Researcher: Which surface does this minibinder cover on its target, the bacterial UPF0102 protein IPK64_10445?

Target: MPVPSRIAPRDHATRGAWAENLAAAVLTACGYACLDRRFRVPGGEIDLIVRRGDVLAFVEVKARSADGAAEPECFVGSGQRRRVRRAALAWLAAHPQPDVPSLRFDVVAVTHHGAEGGVDVRHLAGAF

Starting binder: MRKLYRSLRFRFGDIVLRLTIERDYTSDAREIFKKLAEYFKEEFGEDVNPEDLEVEEEIEEEDV

Modeller: It covers a strand edge and the neighbouring helix. The binder's second strand pairs with target Val119, Val121 and His123, while its helix lies across target Leu22, Ala25, Val26 and Ala29. All structures and outcomes here are computed, with no experiment behind them. Each design is compared with the best so far, the reference.

Researcher: What does R18Y+L19F do? Binder Arg18 makes backbone hydrogen bonds to target Val119 and Val121, and binder Leu19 rests against target Val26 and Val121.

Modeller: Predicted binding is greatly reduced, and no reliable bound arrangement emerges. A phenyl ring may be too bulky between the target's helix and strand, though either substitution could be responsible.

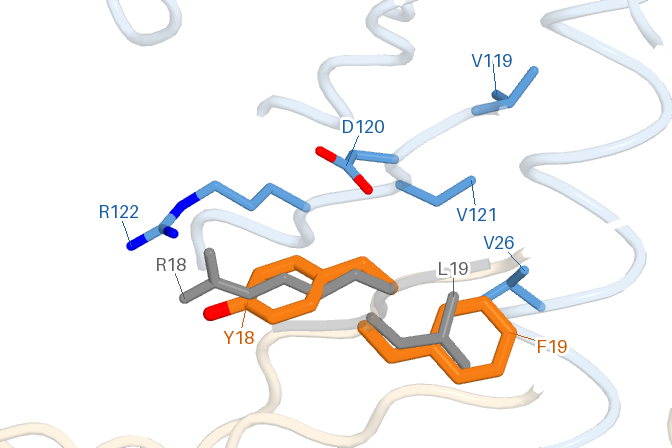
R18Y+L19F near target Val26, Val119 and Val121, with old side chains gray, new ones orange and target residues blue. The close-ups each come from a single predicted structure, whose polar contacts are dashed; some don't hold up in repeat predictions, and the text doesn't count them.

Researcher: And E22D+F40H? Binder Glu22 touches target Ala125, and binder Phe40 meets target Leu22.

Modeller: The pair is predicted to be very harmful, leaving the binder's placement uncertain. Histidine is probably a poor partner for leucine, and the shorter aspartate may contribute.

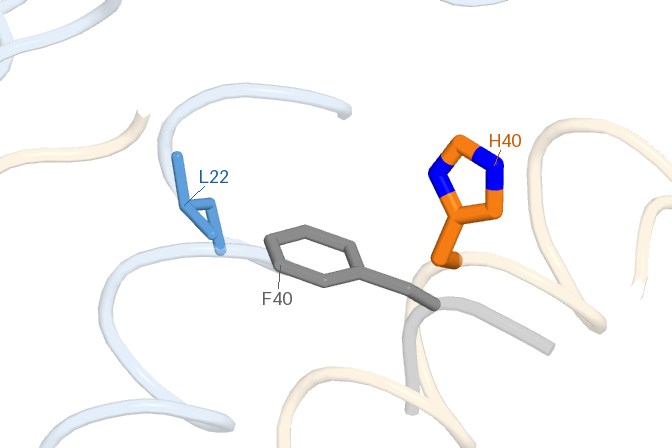
F40H beside target Leu22.

Researcher: In V16I+I32K, binder Val16 pairs with the backbone of target Val119, and Ile32 in the binder's helix contacts target Ala29. What happens?

Modeller: This is predicted to impair binding severely, with no convincing complex. A charge on a nonpolar patch seems a likelier cause than one added carbon on the strand.

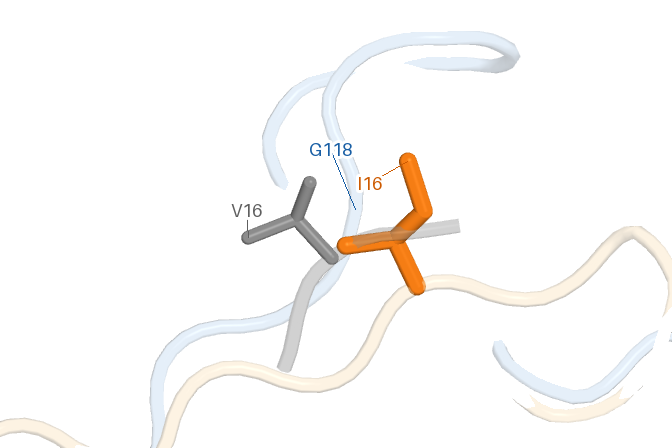
V16I near target Gly118.

Researcher: Next is L17A+L36I+F40Y. Binder Leu17 touches target Val119, binder Leu36 spans target Ala25, Val26 and Ala29, and binder Phe40 covers target Leu22.

Modeller: Predicted binding is sharply reduced, and the binder finds no dependable position. Shrinking one side chain, moving another's branch point and adding a hydroxyl may together spoil the hydrophobic fit.

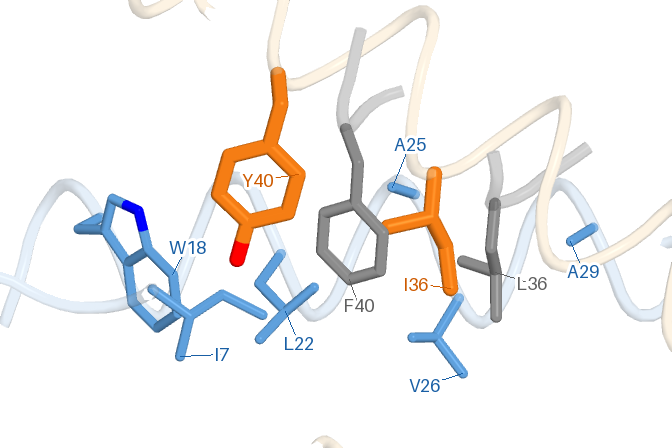
L36I+F40Y facing target Leu22, Ala25, Val26 and Ala29.

Researcher: What about K3L+Y39N? Binder Lys3 hydrogen-bonds to the backbone of target Ala125, and binder Tyr39 lies over target Asn21, Leu22 and Ala25.

Modeller: The design is predicted to be harmful. Binder Leu3 has no lasting contact, while binder Asn39 hydrogen-bonds to target Thr28 and the Ala25 backbone. Those bonds apparently do not repay the loss of the ring and the lysine's bond.

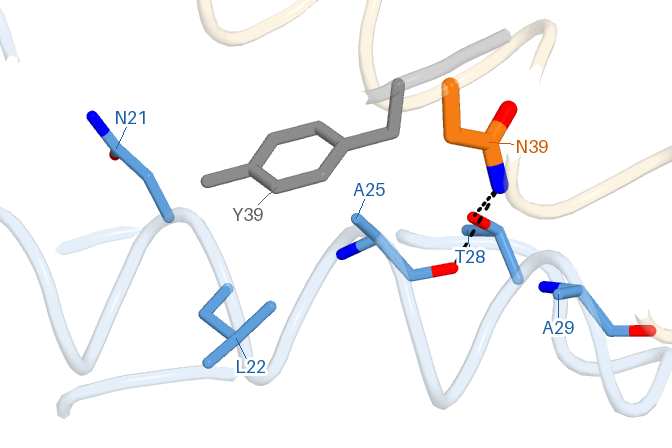
Y39N near target Asn21, Leu22, Ala25 and Thr28.

Researcher: How does I15Y+L19S+Y39R fare? Binder Ile15 touches target Ser5 and Ile7, binder Leu19 meets target Val26 and Val121, and binder Tyr39 covers the target helix.

Modeller: It is predicted to impair binding heavily, and no trustworthy complex forms. Serine probably leaves the two valines poorly covered, but the three effects cannot be separated.

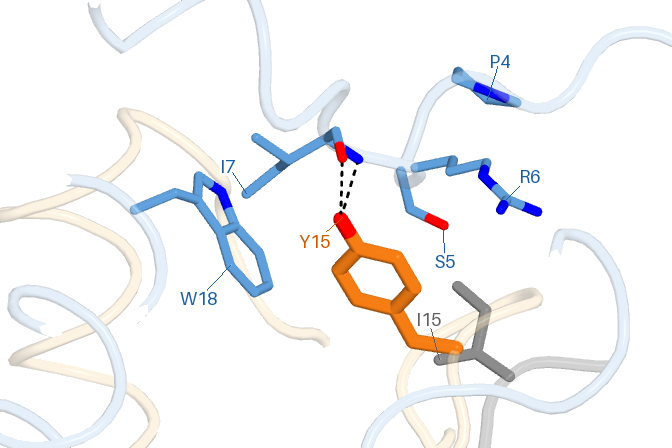
I15Y near target Ser5, Arg6 and Ile7.

Researcher: Consider R18I+L36M+E46I. Binder Arg18 pairs with the target strand and touches its Asp120, binder Leu36 sits on the target helix, and binder Glu46 forms a salt bridge with target Arg6.

Modeller: Predicted binding is improved, so this becomes the reference. Binder Ile18 and Met36 keep their predecessors' contacts, while Ile46 only grazes target Arg6 and Ile7. Binder Ser27 and Ile32 now reach target Cys30. Isoleucine may steady the strand and flexible methionine may fit the helix better, though neither is tested alone.

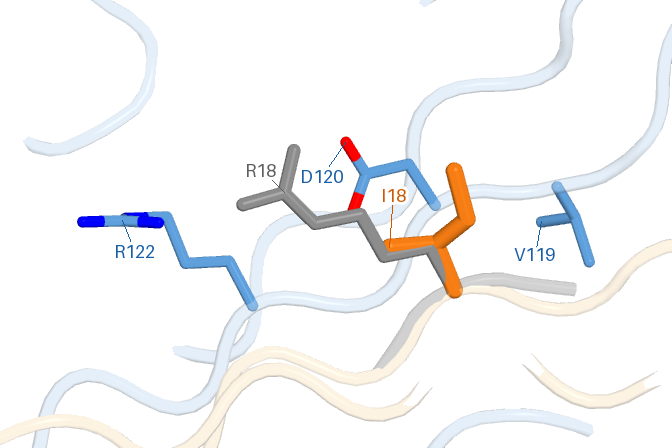
R18I beside target Val119, Asp120 and Arg122.

Researcher: D14N+T26N alters two binder loops. Asp14 has a salt bridge to target Arg6, and Thr26 brushes target Arg52. What follows?

Modeller: The substitutions are predicted to impair binding. Neither asparagine holds a contact, and losing the charge opposite target Arg6 is a plausible cause.

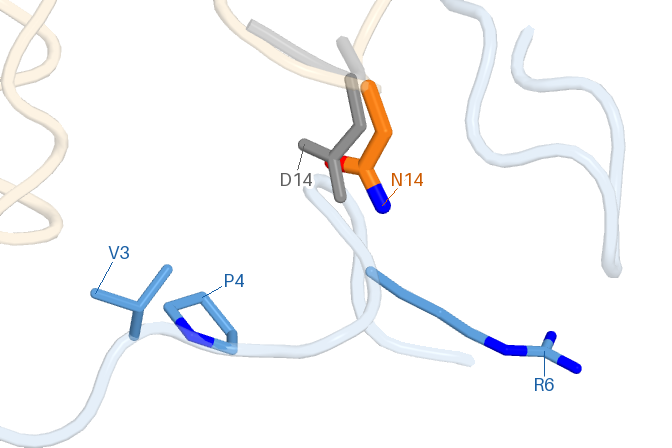
D14N near target Val3, Pro4 and Arg6.

Researcher: And D14S+I32V+G45D? Binder Asp14 makes that salt bridge, binder Ile32 covers target Ala29 and Cys30, and binder Gly45 has no regular partner.

Modeller: Here predicted binding is much reduced. The salt bridge disappears, binder Val32 reaches only target Ala29, and binder Ile18 leaves target Asp120. Lost contacts may add up, and replacing glycine could strain the loop.

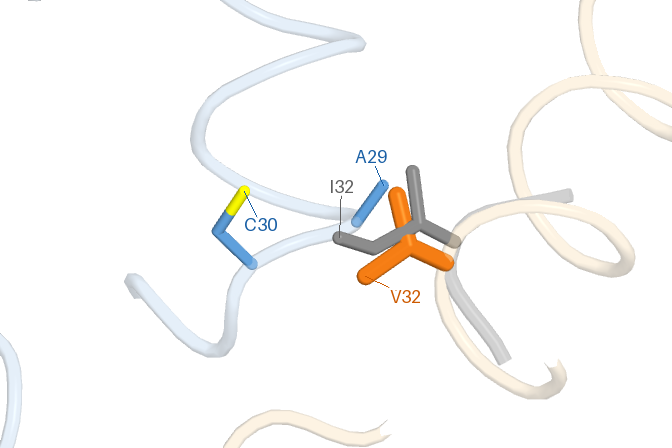
I32V beside target Ala29 and Cys30.

Researcher: What of L19E+I32L? Binder Leu19 lies against target Val26 and Val121, and binder Ile32 against target Ala29 and Cys30.

Modeller: This pair is predicted to be highly harmful, with no credible bound position. Burying a carboxylate between valines would be costly. Bulkier, smaller and charged replacements for binder Leu19 have now all accompanied this result, always alongside other substitutions.

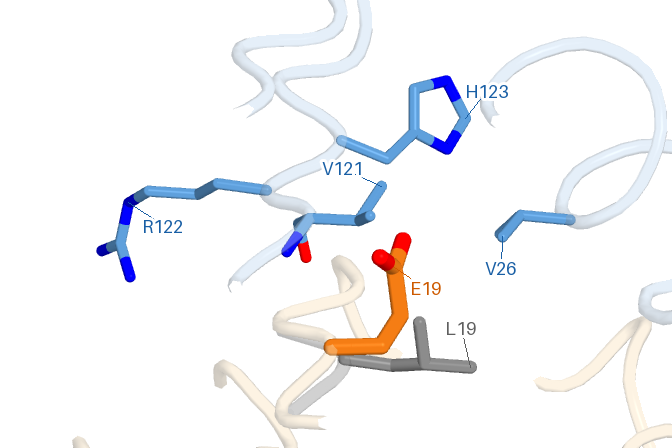
L19E laid onto the earlier design's pose, near target Val26 and Val121.

Researcher: Y25D+S27V falls in one binder loop. Tyr25 has no persistent contact, while Ser27 hydrogen-bonds to target Arg52 and the Cys30 backbone. How does it do?

Modeller: It is predicted to be helpful and is carried forward. Binder Asp25 forms a salt bridge with target Arg52, and binder Val27 nestles against target Cys30. Each target side chain gains a chemically matched partner, which may outweigh the serine's bonds.

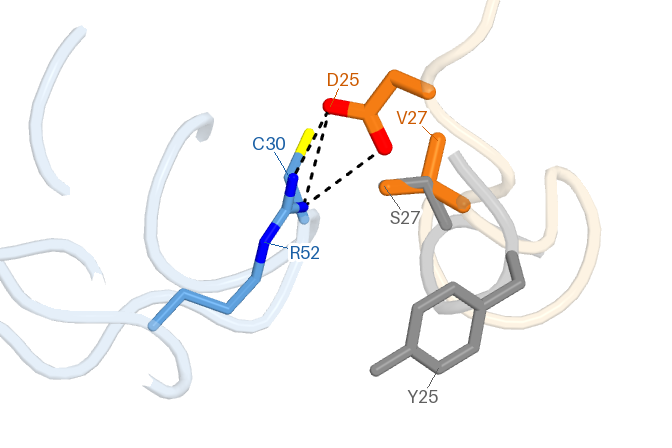
Y25D+S27V with target Cys30 and Arg52.

Researcher: Then I15V+F44Y? Binder Ile15 and Phe44 both touch target Ile7, and the phenylalanine also meets target Trp18.

Modeller: These are predicted to improve binding and join the reference. Both new residues stay against target Ile7, and binder Tyr44 hydrogen-bonds to target Trp18. Adding a bond while keeping the ring is a likely benefit, though valine may share the credit.

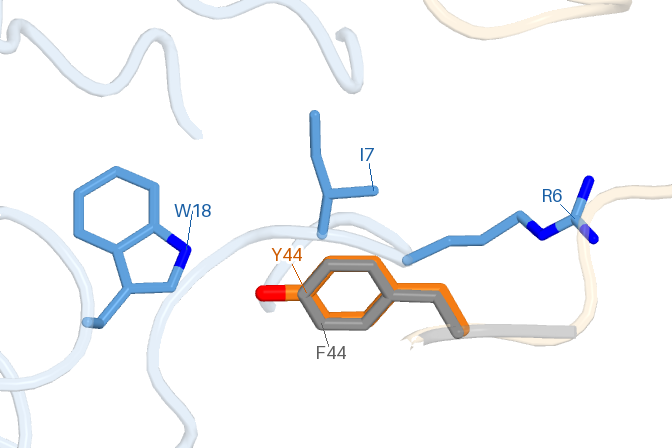
F44Y near target Arg6, Ile7 and Trp18.

Researcher: In L17M+E60L, binder Leu17 contacts target Val119 and Val121, and Glu60 on the binder's third strand has a salt bridge to target Arg122. What is the result?

Modeller: Predicted binding is improved, and both substitutions stay. Yet binder Met17 keeps only target Val119, binder Leu60 holds no contact, and binder Lys3 loses its bond to target Ala125. The contacts do not explain the gain.

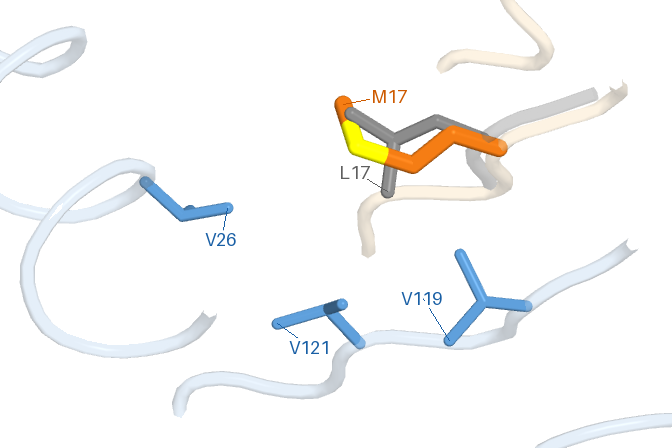
L17M near target Val26, Val119 and Val121.

Researcher: How about D25N+Y39A? Binder Asp25 pairs with target Arg52, and binder Tyr39 covers target Leu22 and Ala25.

Modeller: The design is predicted to be harmful. Binder Asn25 trades the salt bridge for a hydrogen bond to the target Cys30 backbone, and binder Ala39 hardly reaches the target helix. The binder shifts, gaining some contacts but pulling its Tyr44 away from target Ile7 and Trp18. Both the charge and the ring may help hold it in place.

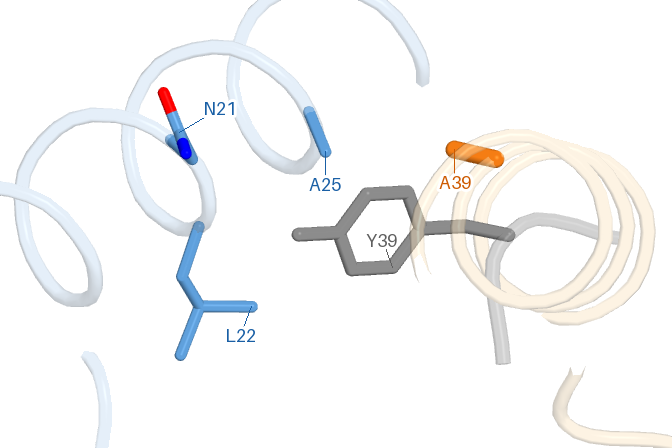
Y39A facing target Asn21, Leu22 and Ala25.

Researcher: Next is M17I+F40L. Binder Met17 touches target Val119, and binder Phe40 touches target Ile7 and Leu22.

Modeller: Predicted binding is essentially unchanged, so the reference stands. Binder Ile17 contacts target Ile7, which Leu40 only skims, and binder Tyr39 loses target Leu22. Both positions remain hydrophobic, perhaps explaining the tolerance.

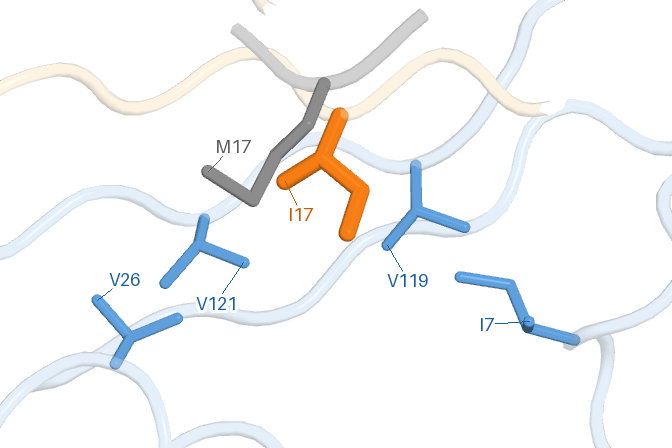
M17I near target Ile7, Val26, Val119 and Val121.

Researcher: And V16N+E57D? Binder Val16 bonds through its backbone to target Val119, while binder Glu57 has no stable contact.

Modeller: This is predicted to impair binding. The backbone bond survives and binder Asp57 gains no partner, so contacts offer no explanation. Both new residues favor strands less, which might weaken the binder's sheet.

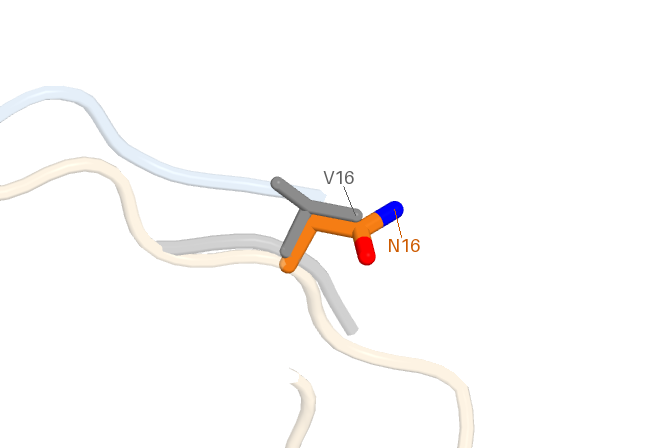
V16N, with no target residue close enough to be drawn.

Researcher: What does V16N+T20L give? Besides that valine, it replaces binder Thr20, which pairs with the backbone of target Val121 and His123 and touches target Arg122.

Modeller: Predicted binding is strongly reduced, although both positions keep their contacts. Removing two beta-branched residues may destabilize the pairing strand. Binder Asn16 is a suspect, since both designs containing it fall behind.

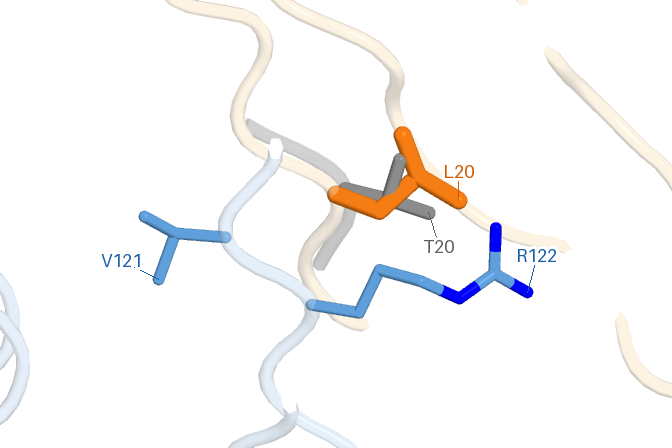
T20L beside target Val121 and Arg122.

Researcher: And K3R+T20L? Binder Lys3 now has no consistent contact, and binder Thr20 pairs with the target strand as before.

Modeller: The pair is predicted to be harmless, with no clear gain, and the reference stays. Binder Arg3 just brushes target Ala125, and Leu20 keeps the threonine's contacts. Leucine thus seems tolerable here, pointing to V16N, or its combination with T20L, in the previous design.

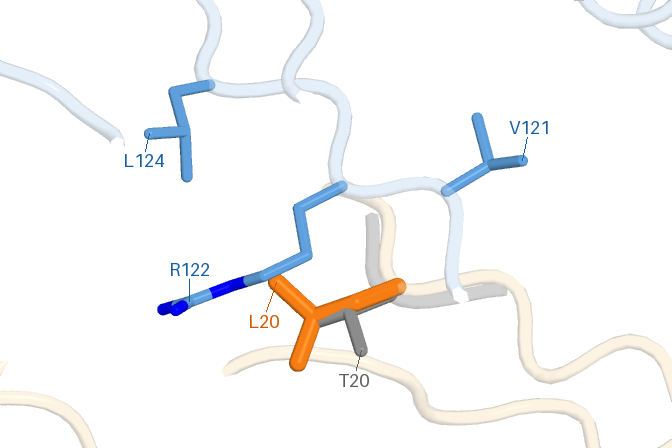
T20L near target Val121, Arg122 and Leu124.

Researcher: Which design is best overall?

Modeller: The one combining I15V+L17M+R18I+Y25D+S27V+L36M+F44Y+E46I+E60L. Its predicted binding is greatly improved over the start, and its interface is modelled with confidence.

Final binder: MRKLYRSLRFRFGDVVMILTIERDDTVDAREIFKKMAEYFKEEYGIDVNPEDLEVEEEILEEDV

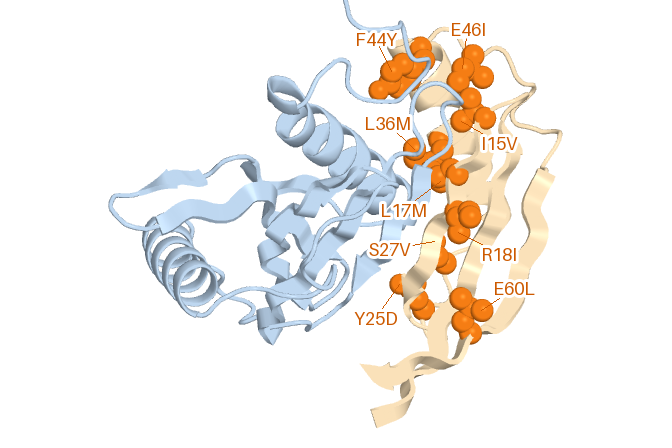
The final complex, with the target pale blue, the binder pale orange and side chains that differ from the start as orange spheres.

Researcher: What does this target want from a binder?

Modeller: The predictions favor a strand whose positions 16, 18 and 20 pair with the backbone of target Val119, Val121 and His123, with valine at 16, isoleucine at 18 and a sizeable hydrophobic residue at 17. Binder Leu19 fits against target Val26 and Val121. The target helix suits nonpolar cover from binder Val27, Ile32, Met36, Tyr39 and Phe40, with leucine tolerated at 40 alongside Ile17.

Around the rim, they favor binder Tyr44 bonding to target Trp18, and acids facing arginines: binder Asp14, Asp25 and Glu62 meet target Arg6, Arg52 and Arg122, respectively.

They disfavor replacing binder Leu19, putting polar groups at 32 or 40, removing the ring at 39, neutralizing 14 or 25, and asparagine at 16. Since every design combines substitutions, these preferences at single positions remain inferences.